# Antibody Fv variants against a MazF family transcriptional regulator

Target, a bacterial MazF family transcriptional regulator: MGTPAAGSVVLVPFPFSDLSQSKRRPAVVLAEAGRGDWILCQITSKAYADSRAVLLTDDDFECGSLRIESHARPAKLFTAHEGLFISEPGVLTAASLKRIRDTVVTVIQGKP

Starting Fv: VH: EVKLLESGGGLVQPGGSLKLSCAASGFNFGDTVFNWVRQAPGKGLEWIGEIGGDKETTNYTPSLKDKFIISRDNAKNTLYLQMIKVRSEDTALYYCVRISWSRGAMESWGQGTLVTVSA VL: QAVVTQESALTTSPGETVTLTCRSSTGDVRNFAGVNWVQEKPDHLFTGLIGGTSNRLPGVPARFSGSLIGDKAALTITGAQTEDEAIYFCALFDWEYTVFGGGTKLTVL

Predicted structure:
């Protein structure tokens, strides 16, 4: 796996205390948090209504793939150390990363 | 019309090698994720692995990863499965499968090519 | 790695509703990214039915539906027809790997 950067889509363990591959979750790396820590946004394949979810399809990837229509969830932020990243299935385009980041900012500002 | 046609099967001795091909038409090959799947006689399906549209990304069933190499030639619209040091348990029909991106679905299947491993 | 379990055989009659299930040894099927359902007819004719747990593929009859029931995936055939007699496989995708179930032989009498 290459060096993580903003726009990287990574698989992380879920729960983090167990590295079982049957409980992996994708997430998009949004920002460096220092000392190998990163701020991430959860990705899901589930089609529940979420007015803030950002649709991810093949066109949103600069390289790689999640293989299934997915949604980034800007309200589902978390921090993780890069040592927990299992693999990197893809990298988002700059435009797609910007859309997710802009939505995250909206969520943090308390806007509807 | 989507078409997938496997070829390259046949009789091979244990310890030998064989490279299977899957010729594809009727869709944008370069953007498509493919799987290889096999079915031994009288048995169920076993997922071998996949190759992504960027052709640099492959995943394999962990117990099989040293037995197979999946590759593609986008200029020829052809998917490959290289079989390494085959054993009798590798006797099976081998299928290429097109994955629908938006649905994550095993949408289109070839007819299969038979590999028989016998001493 | 997960062991995926399906009923080995089921019997139904034309016009009846039948549900096939798909369970994972590692727990709730909801922990997977998606569920695929595939139909096998003679001679080794494979057709995809459902992807992403519930998304019916183009050309698949409306009587086929995919869902989650409890911790299992389900394929429901509402109003089974004689041509639905086949073997049905589920496959669970966990973001890297896919694992097939053993298949269910559906007999329509």
């Amino acid at each position: 796996m290459g060096t993580p950067a903003a726009g990287s889509v990574v698989l992380v363990p879920f729960p983090f205390s167990d590295l079982s591959q049957s409980k992996r979750r994708p997430a998009v790396v949004l920002a460096e948090a220092g000392r190998g820590d990163w701020i991430l946004c959860q990705i899901t394949s589930k089609a529940y209504a979420d007015s803030r979810a950002v649709l991810l399809t093949d066109d949103d990837f600069e390289c790689g793939s999640l293989r299934i229509e997915s949604h980034a969830r800007p309200a589902k932020l978390f921090t993780a150390h890069e040592g927990l990243f299992i693999s990197e299935p893809g990298v988002l385009t700059a435009a797609s990363l910007k859309r997710i980041r802009d939505t995250v900012v909206t969520v943090i500002q308390g806007k509807p | 019309e989507v078409k997938l046609l496997e070829s390259g099967g046949g009789l091979v001795q244990p310890g030998g090698s064989l490279k299977l091909s899957c010729a594809a038409s009727g869709f944008n090959f370069g953007d498509t994720v493919f799987n290889w799947v096999r079915q031994a006689p009288g048995k169920g399906l076993e997922w071998i692995g996949e190759i992504g549209g960027d052709k640099e990304t492959t995943n394999y069933t962990p117990s099989l990863k040293d037995k197979f190499i999946i590759s593609r030639d986008n200029a020829k619209n052809t998917l490959y499965l290289q079989m390494i040091k085959v054993r009798s348990e590798d006797t099976a029909l081998y299928y290429c499968v097109r994955i629908s991106w938006s649905r994550g679905a095993m949408e289109s299947w070839g007819q299969g090519t038979l590999v028989t491993v016998s001493a | 790695q997960a062991v995926v379990t399906q009923e080995s055989a089921l019997t139904t009659s034309p016009g009846e509703t039948v549900t096939l299930t798909c369970r994972s040894s590692t727990g709730d099927v909801r922990n997977f990214a998606g569920v695929n359902w595939v139909q096998e007819k003679p001679d080794h004719l494979f057709t995809g039915l459902i992807g992403g747990t519930s998304n019916r593929l183009p050309g698949v009859p409306a009587r086929f539906s995919g869902s989650l029931i409890g911790d299992k995936a389900a394929l429901t055939i509402t109003g089974a027809q004689t041509e639905d007699e086949a073997i049905y496989f589920c496959a669970l995708f966990d973001w890297e790997y896919t694992v097939f179930g053993g298949g269910t032989k559906l007999t329509v009498l």

All structures and outcomes below came from computational prediction, and real binding may differ.

## The light-chain loops

The first mutant combined L:A33Y in CDR-L1 with L:E96H in CDR-L3 and was predicted to bind far worse than the starting design. (H: and L: mark the binder's heavy and light chains, each numbered sequentially; target residues have no prefix.) L:A33 had made a backbone hydrogen bond to S45, while L:E96 had packed on L11, hydrogen-bonded to S87 and formed a salt bridge with R24. The mutant could not be placed reliably, perhaps because histidine cannot supply that negative charge or because tyrosine crowded the interface.

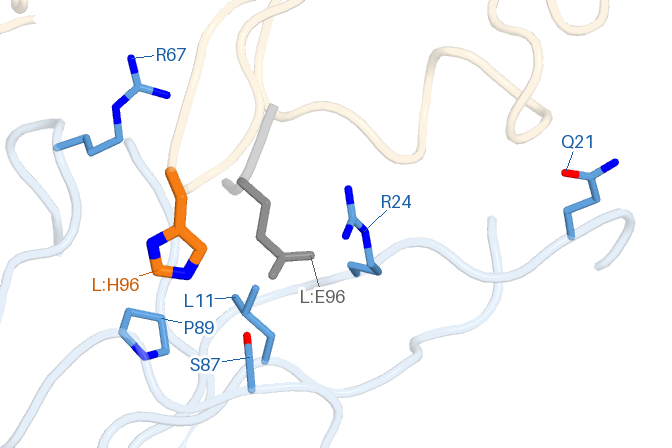
L:E96H near L11, R24 and S87, with the old side chain gray, the new one orange and target residues blue. Only one of the repeated predictions is pictured each time, with dashes for its possible hydrogen bonds; the text goes by what most predictions agree on, which may be fewer bonds.

With L:F32Y in CDR-L1 and L:Y97F in CDR-L3, predicted binding was essentially unchanged. Position L:32 hydrogen-bonded to K46 through its backbone, which either aromatic residue could provide. L:Y97 had no stable contact and L:F97 only grazed R24, so neither hydroxyl appeared to matter much. The starting design remained the incumbent.

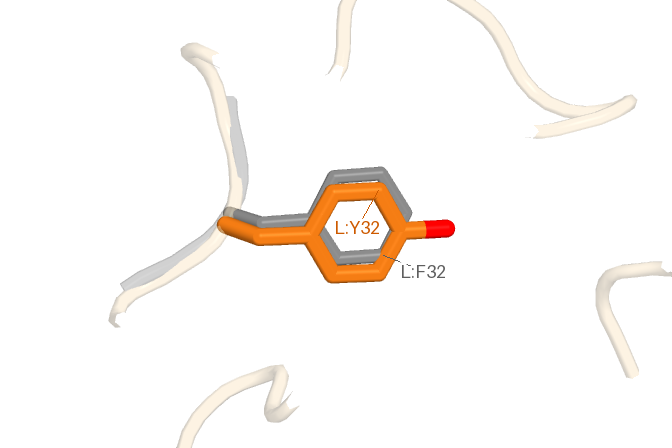
L:F32Y, with no target residue close enough to be drawn.

The CDR-L3 changes L:D94S and L:T98A ranked far worse. L:D94 had only brushed R24, whereas L:T98 had hydrogen-bonded to R67, a bond that an alanine side chain cannot make. That loss was a plausible cause, but the model gave no dependable complex to inspect.

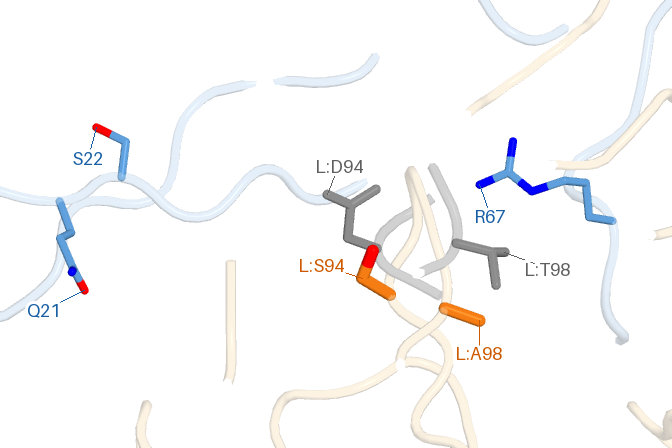
L:D94S and L:T98A with target residues Q21, S22 and R67.

Pairing H:D31Y in CDR-H1 with L:W95S in CDR-L3 was computed to be strongly unfavorable. H:D31 had been at the fringe of the interface near D58, but L:W95 had packed against L11, P26, S45, L66 and I68. Serine is too small and polar to cover this largely hydrophobic patch, which may explain why no convincing binding mode emerged.

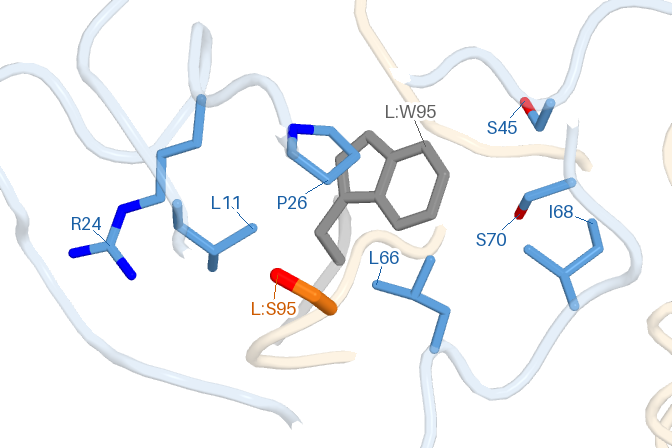
L:W95S laid onto the earlier design's pose, with L11, P26, L66 and I68.

## Around R67 and D58

Predicted binding was sharply reduced by H:E50L in CDR-H2 together with H:S102G in CDR-H3. H:E50 had packed against R67 and formed a salt bridge with it, while H:S102 had only skimmed E69. The mutant's position on the target was uncertain. Leucine probably left the arginine without its charged partner, although glycine may also have loosened CDR-H3.

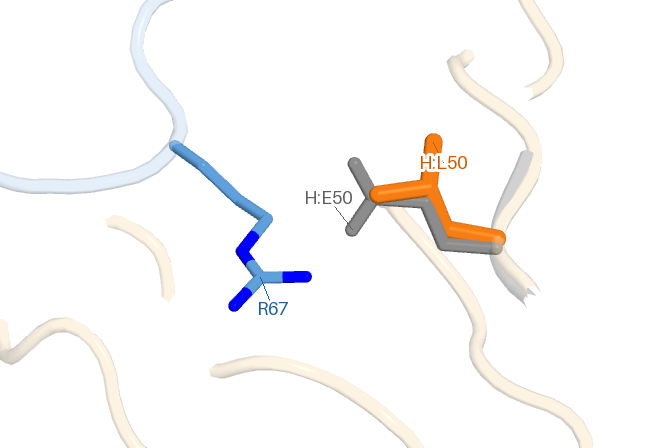
H:E50L laid onto the earlier design's pose, beside R67.

The mutant carrying H:D54K in CDR-H2 and H:W101K in CDR-H3 ranked better and became the incumbent. H:D54 had hydrogen-bonded to the G64 backbone, and the lysine instead reached the backbones of D58 and F61. H:W101 had packed on T57, D58, L66 and R67, whereas H:K101 only brushed R67, I68 and E69. Packing on I68 passed from L:W95 to L:F93. The contacts did not clearly explain the gain, though added positive charge may have suited the nearby acidic residues.

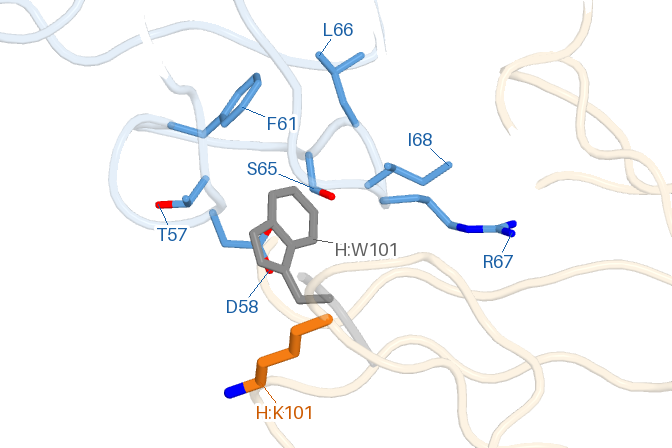
H:W101K with T57, D58, L66, R67 and I68.

H:E50P combined with L:D94S was predicted to bind much worse than the new incumbent. Proline gave up the salt bridge to R67 and kept only marginal contact. L:D94, which by now formed a salt bridge with R24, was replaced by a serine whose backbone hydrogen-bonded to R67. New contacts, including H:W47 packing on R67, apparently did not make up for leaving the arginines without these acidic partners.

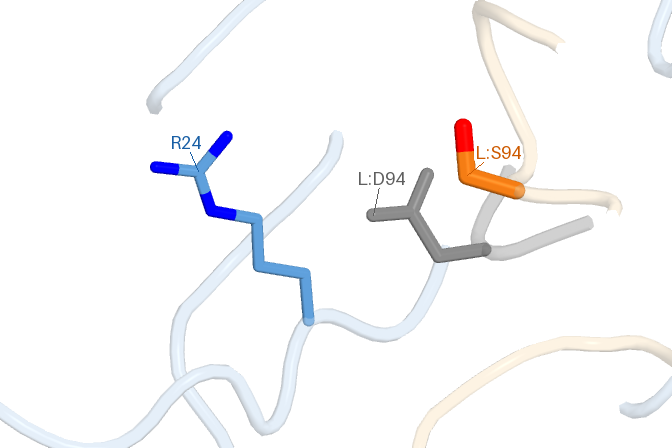
L:D94S beside R24.

Predicted binding improved with H:V33W in CDR-H1 and L:D94G, and both changes were carried forward. Valine had packed only on R67, while the larger indole spread across S65, L66 and R67 and hydrogen-bonded to D58. L:G94 traded the R24 salt bridge for a backbone hydrogen bond to R67. H:K101 also engaged more fully, forming a salt bridge with D58, though L:F93 lost its packing on R67. The acid at L:94 was thus dispensable here, suggesting that H:E50P had been the more costly change in the preceding mutant.

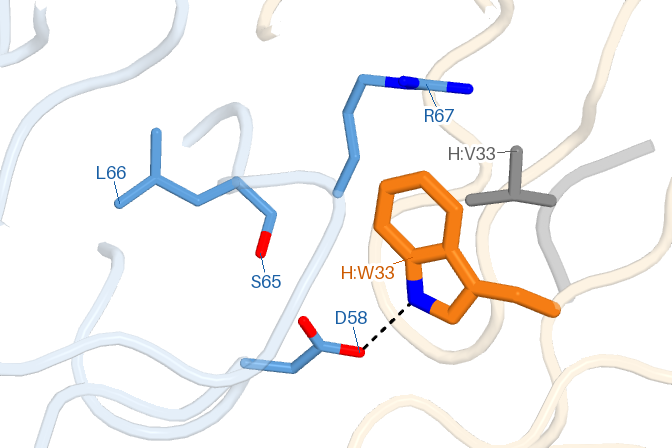
H:V33W with D58, S65, L66 and R67.

## The light-chain side, near R24 and R67

L:T26I in CDR-L1 and L:T98P in CDR-L3 together ranked far below the incumbent, and no reliable complex was obtained. L:T26 had made no lasting target contact, while L:T98 had hydrogen-bonded to R67. Proline, like alanine earlier, lacks the hydroxyl, and it may also have distorted the loop.

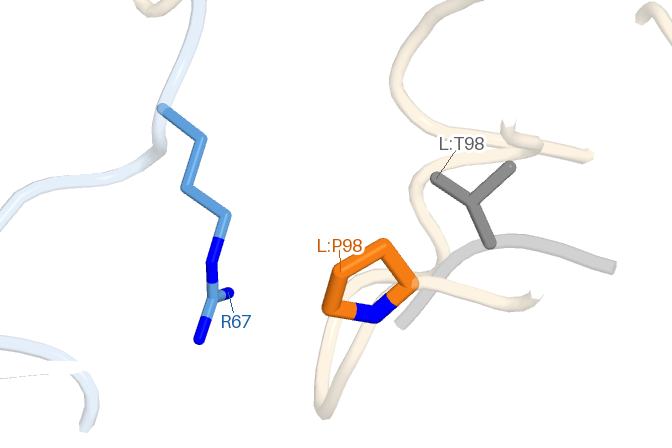
L:T98P beside R67.

A large reduction in predicted binding followed L:F32I with L:E96N. L:F32 no longer had a stable contact in the incumbent, and isoleucine merely grazed S22. L:N96 retained the packing on L11 but, being neutral, lost the salt bridge to R24, the likelier source of the decline. The hydrogen bond from H:W33 to D58 disappeared as well.

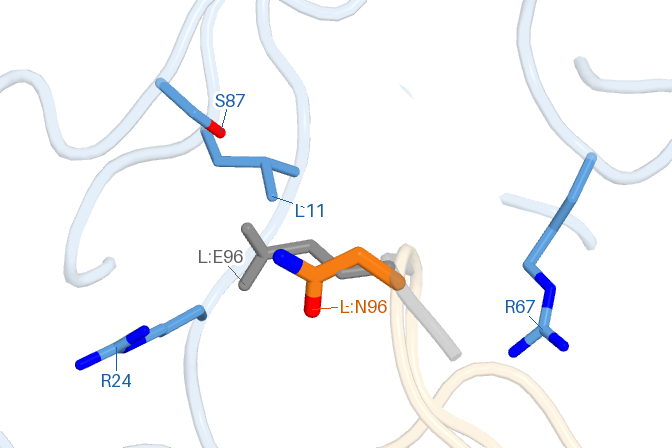
L:E96N with L11, R24, R67 and S87.

H:G104A in CDR-H3 and L:R30T in CDR-L1 were computed to be highly unfavorable as a pair. H:G104 had lacked a steady contact, and alanine just reached I68. L:R30 had lightly touched R25 and K46, and threonine touched only R25. These minor differences did not explain the result. Elsewhere, H:W33 lost its packing on R67 and H:R103 replaced H:K101 in the salt bridge with D58, hinting at a rearranged CDR-H3.

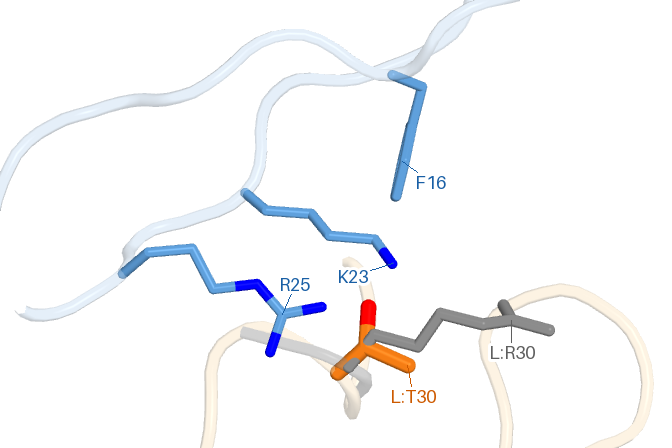
L:R30T near F16, K23 and R25, with the old binder laid onto the new pose.

The mutant with L:G94D and L:E96Y also ranked far worse. The restored aspartate regained its salt bridge with R24 at the expense of the backbone bond to R67. Tyrosine left L11 and R24, packing on S87 and P89 and hydrogen-bonding to the E88 backbone. The bond from L:A33 to S45 was lost too. An acid at L:94 therefore seemed unable to stand in for L:E96.

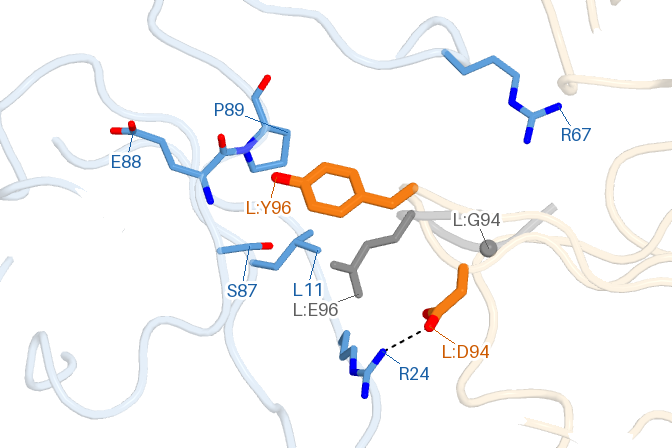
L:E96Y and L:G94D with L11, R24, R67 and S87 to P89.

## The heavy-chain side, from D58 to V91

H:K54P with H:K101F was predicted to bind worse. H:K54 had formed a salt bridge with D59, whereas proline only packed on D58. H:F101 packed broadly on T57, D58 and R67 to E69, but lost the lysine's salt bridge with D58 and hydrogen bond to the L66 backbone. As in the earlier comparison with aspartate and tryptophan, the lysine pair was preferred, suggesting that charge mattered more than bulk beside these aspartates.

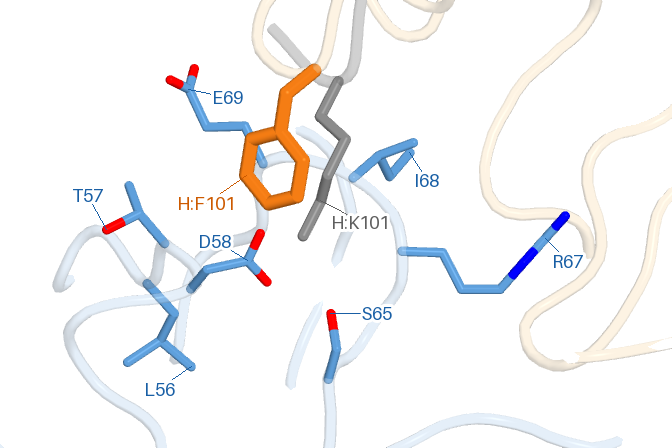
H:K101F with T57, D58, R67, I68 and E69.

Predicted binding was reduced when CDR-H3 received H:S102G and H:G104L. Position H:102 stayed in slight contact with E69, and leucine added packing on I68 where glycine had none. However, H:K101 lost its backbone hydrogen bond with E69, and H:W33 lost its packing on S65. Together with the H:G104A mutant, this suggested that the loop's shape depended on glycine at H:104.

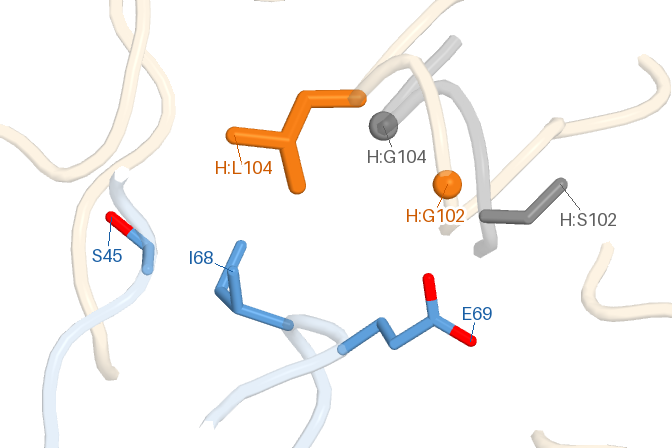
H:G104L and H:S102G with S45, I68 and E69.

H:G53W in CDR-H2 together with L:A33P ranked better and replaced the incumbent. Glycine had only grazed D58, whereas tryptophan packed on C63, G64, E88, G90 and V91 and hydrogen-bonded to the E88 backbone. L:P33 exchanged the backbone bond to S45 for packing on I68. The binder shifted on the target: H:W33 gave up its bond to D58 for one to the S65 backbone and reached P89, while H:D31 bonded to the G64 backbone. The extra surface covered by H:W53 was a plausible source of the gain, though neither change was tested alone.

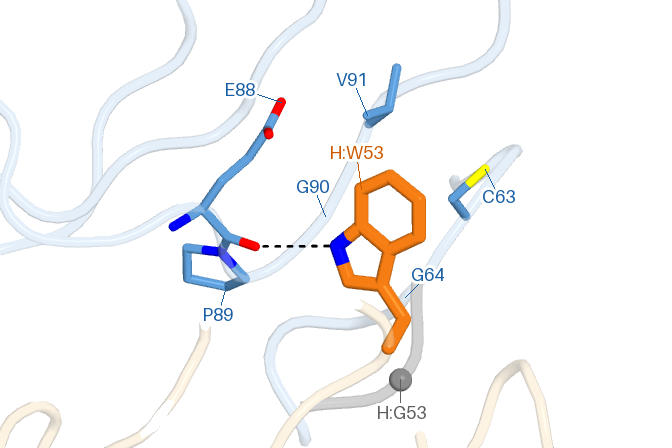
H:G53W with C63, G64 and E88 to V91, with the old binder laid onto the new pose.

## What the target favored

The best design carried H:V33W, H:G53W, H:D54K, H:W101K, L:A33P and L:D94G. It had a confidently modelled interface and was predicted to bind far better than the start.

Final Fv: VH: EVKLLESGGGLVQPGGSLKLSCAASGFNFGDTWFNWVRQAPGKGLEWIGEIGWKKETTNYTPSLKDKFIISRDNAKNTLYLQMIKVRSEDTALYYCVRISKSRGAMESWGQGTLVTVSA VL: QAVVTQESALTTSPGETVTLTCRSSTGDVRNFPGVNWVQEKPDHLFTGLIGGTSNRLPGVPARFSGSLIGDKAALTITGAQTEDEAIYFCALFGWEYTVFGGGTKLTVL

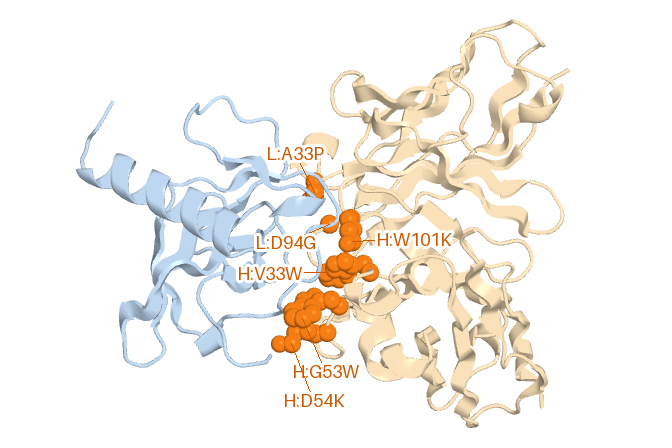
The final complex, with the target pale blue, the binder pale orange and side chains that differ from the start as orange spheres.

Because changes came in pairs, preferences at single positions remained inferences. The predictions favored glutamates at H:50 and L:96, opposite R67 and R24. They also favored large aromatic side chains at L:95 on the L11, P26, L66 and I68 patch, at H:33 against R67 and P89, and at H:53 across C63, G64 and E88 to V91. L:F93 and L:P33 supplied further packing on I68.

Lysines were preferred at H:54 and H:101, near the target's acidic residues. In the final model H:K54 paired with E88, while H:K101 packed on D58 and S65. Backbone hydrogen bonds from H:K101 and H:G104 to R67, and from H:S102 to E69, held CDR-H3 along the target's loop.

The predictions argued against removing either glutamate, shrinking L:W95, enlarging H:G104, or replacing H:S102 with glycine. They also favored keeping L:T98, although its bond to R67 was not among the final contacts. Added packing generally failed to compensate when it came at the cost of these charge pairs or the fit of CDR-H3.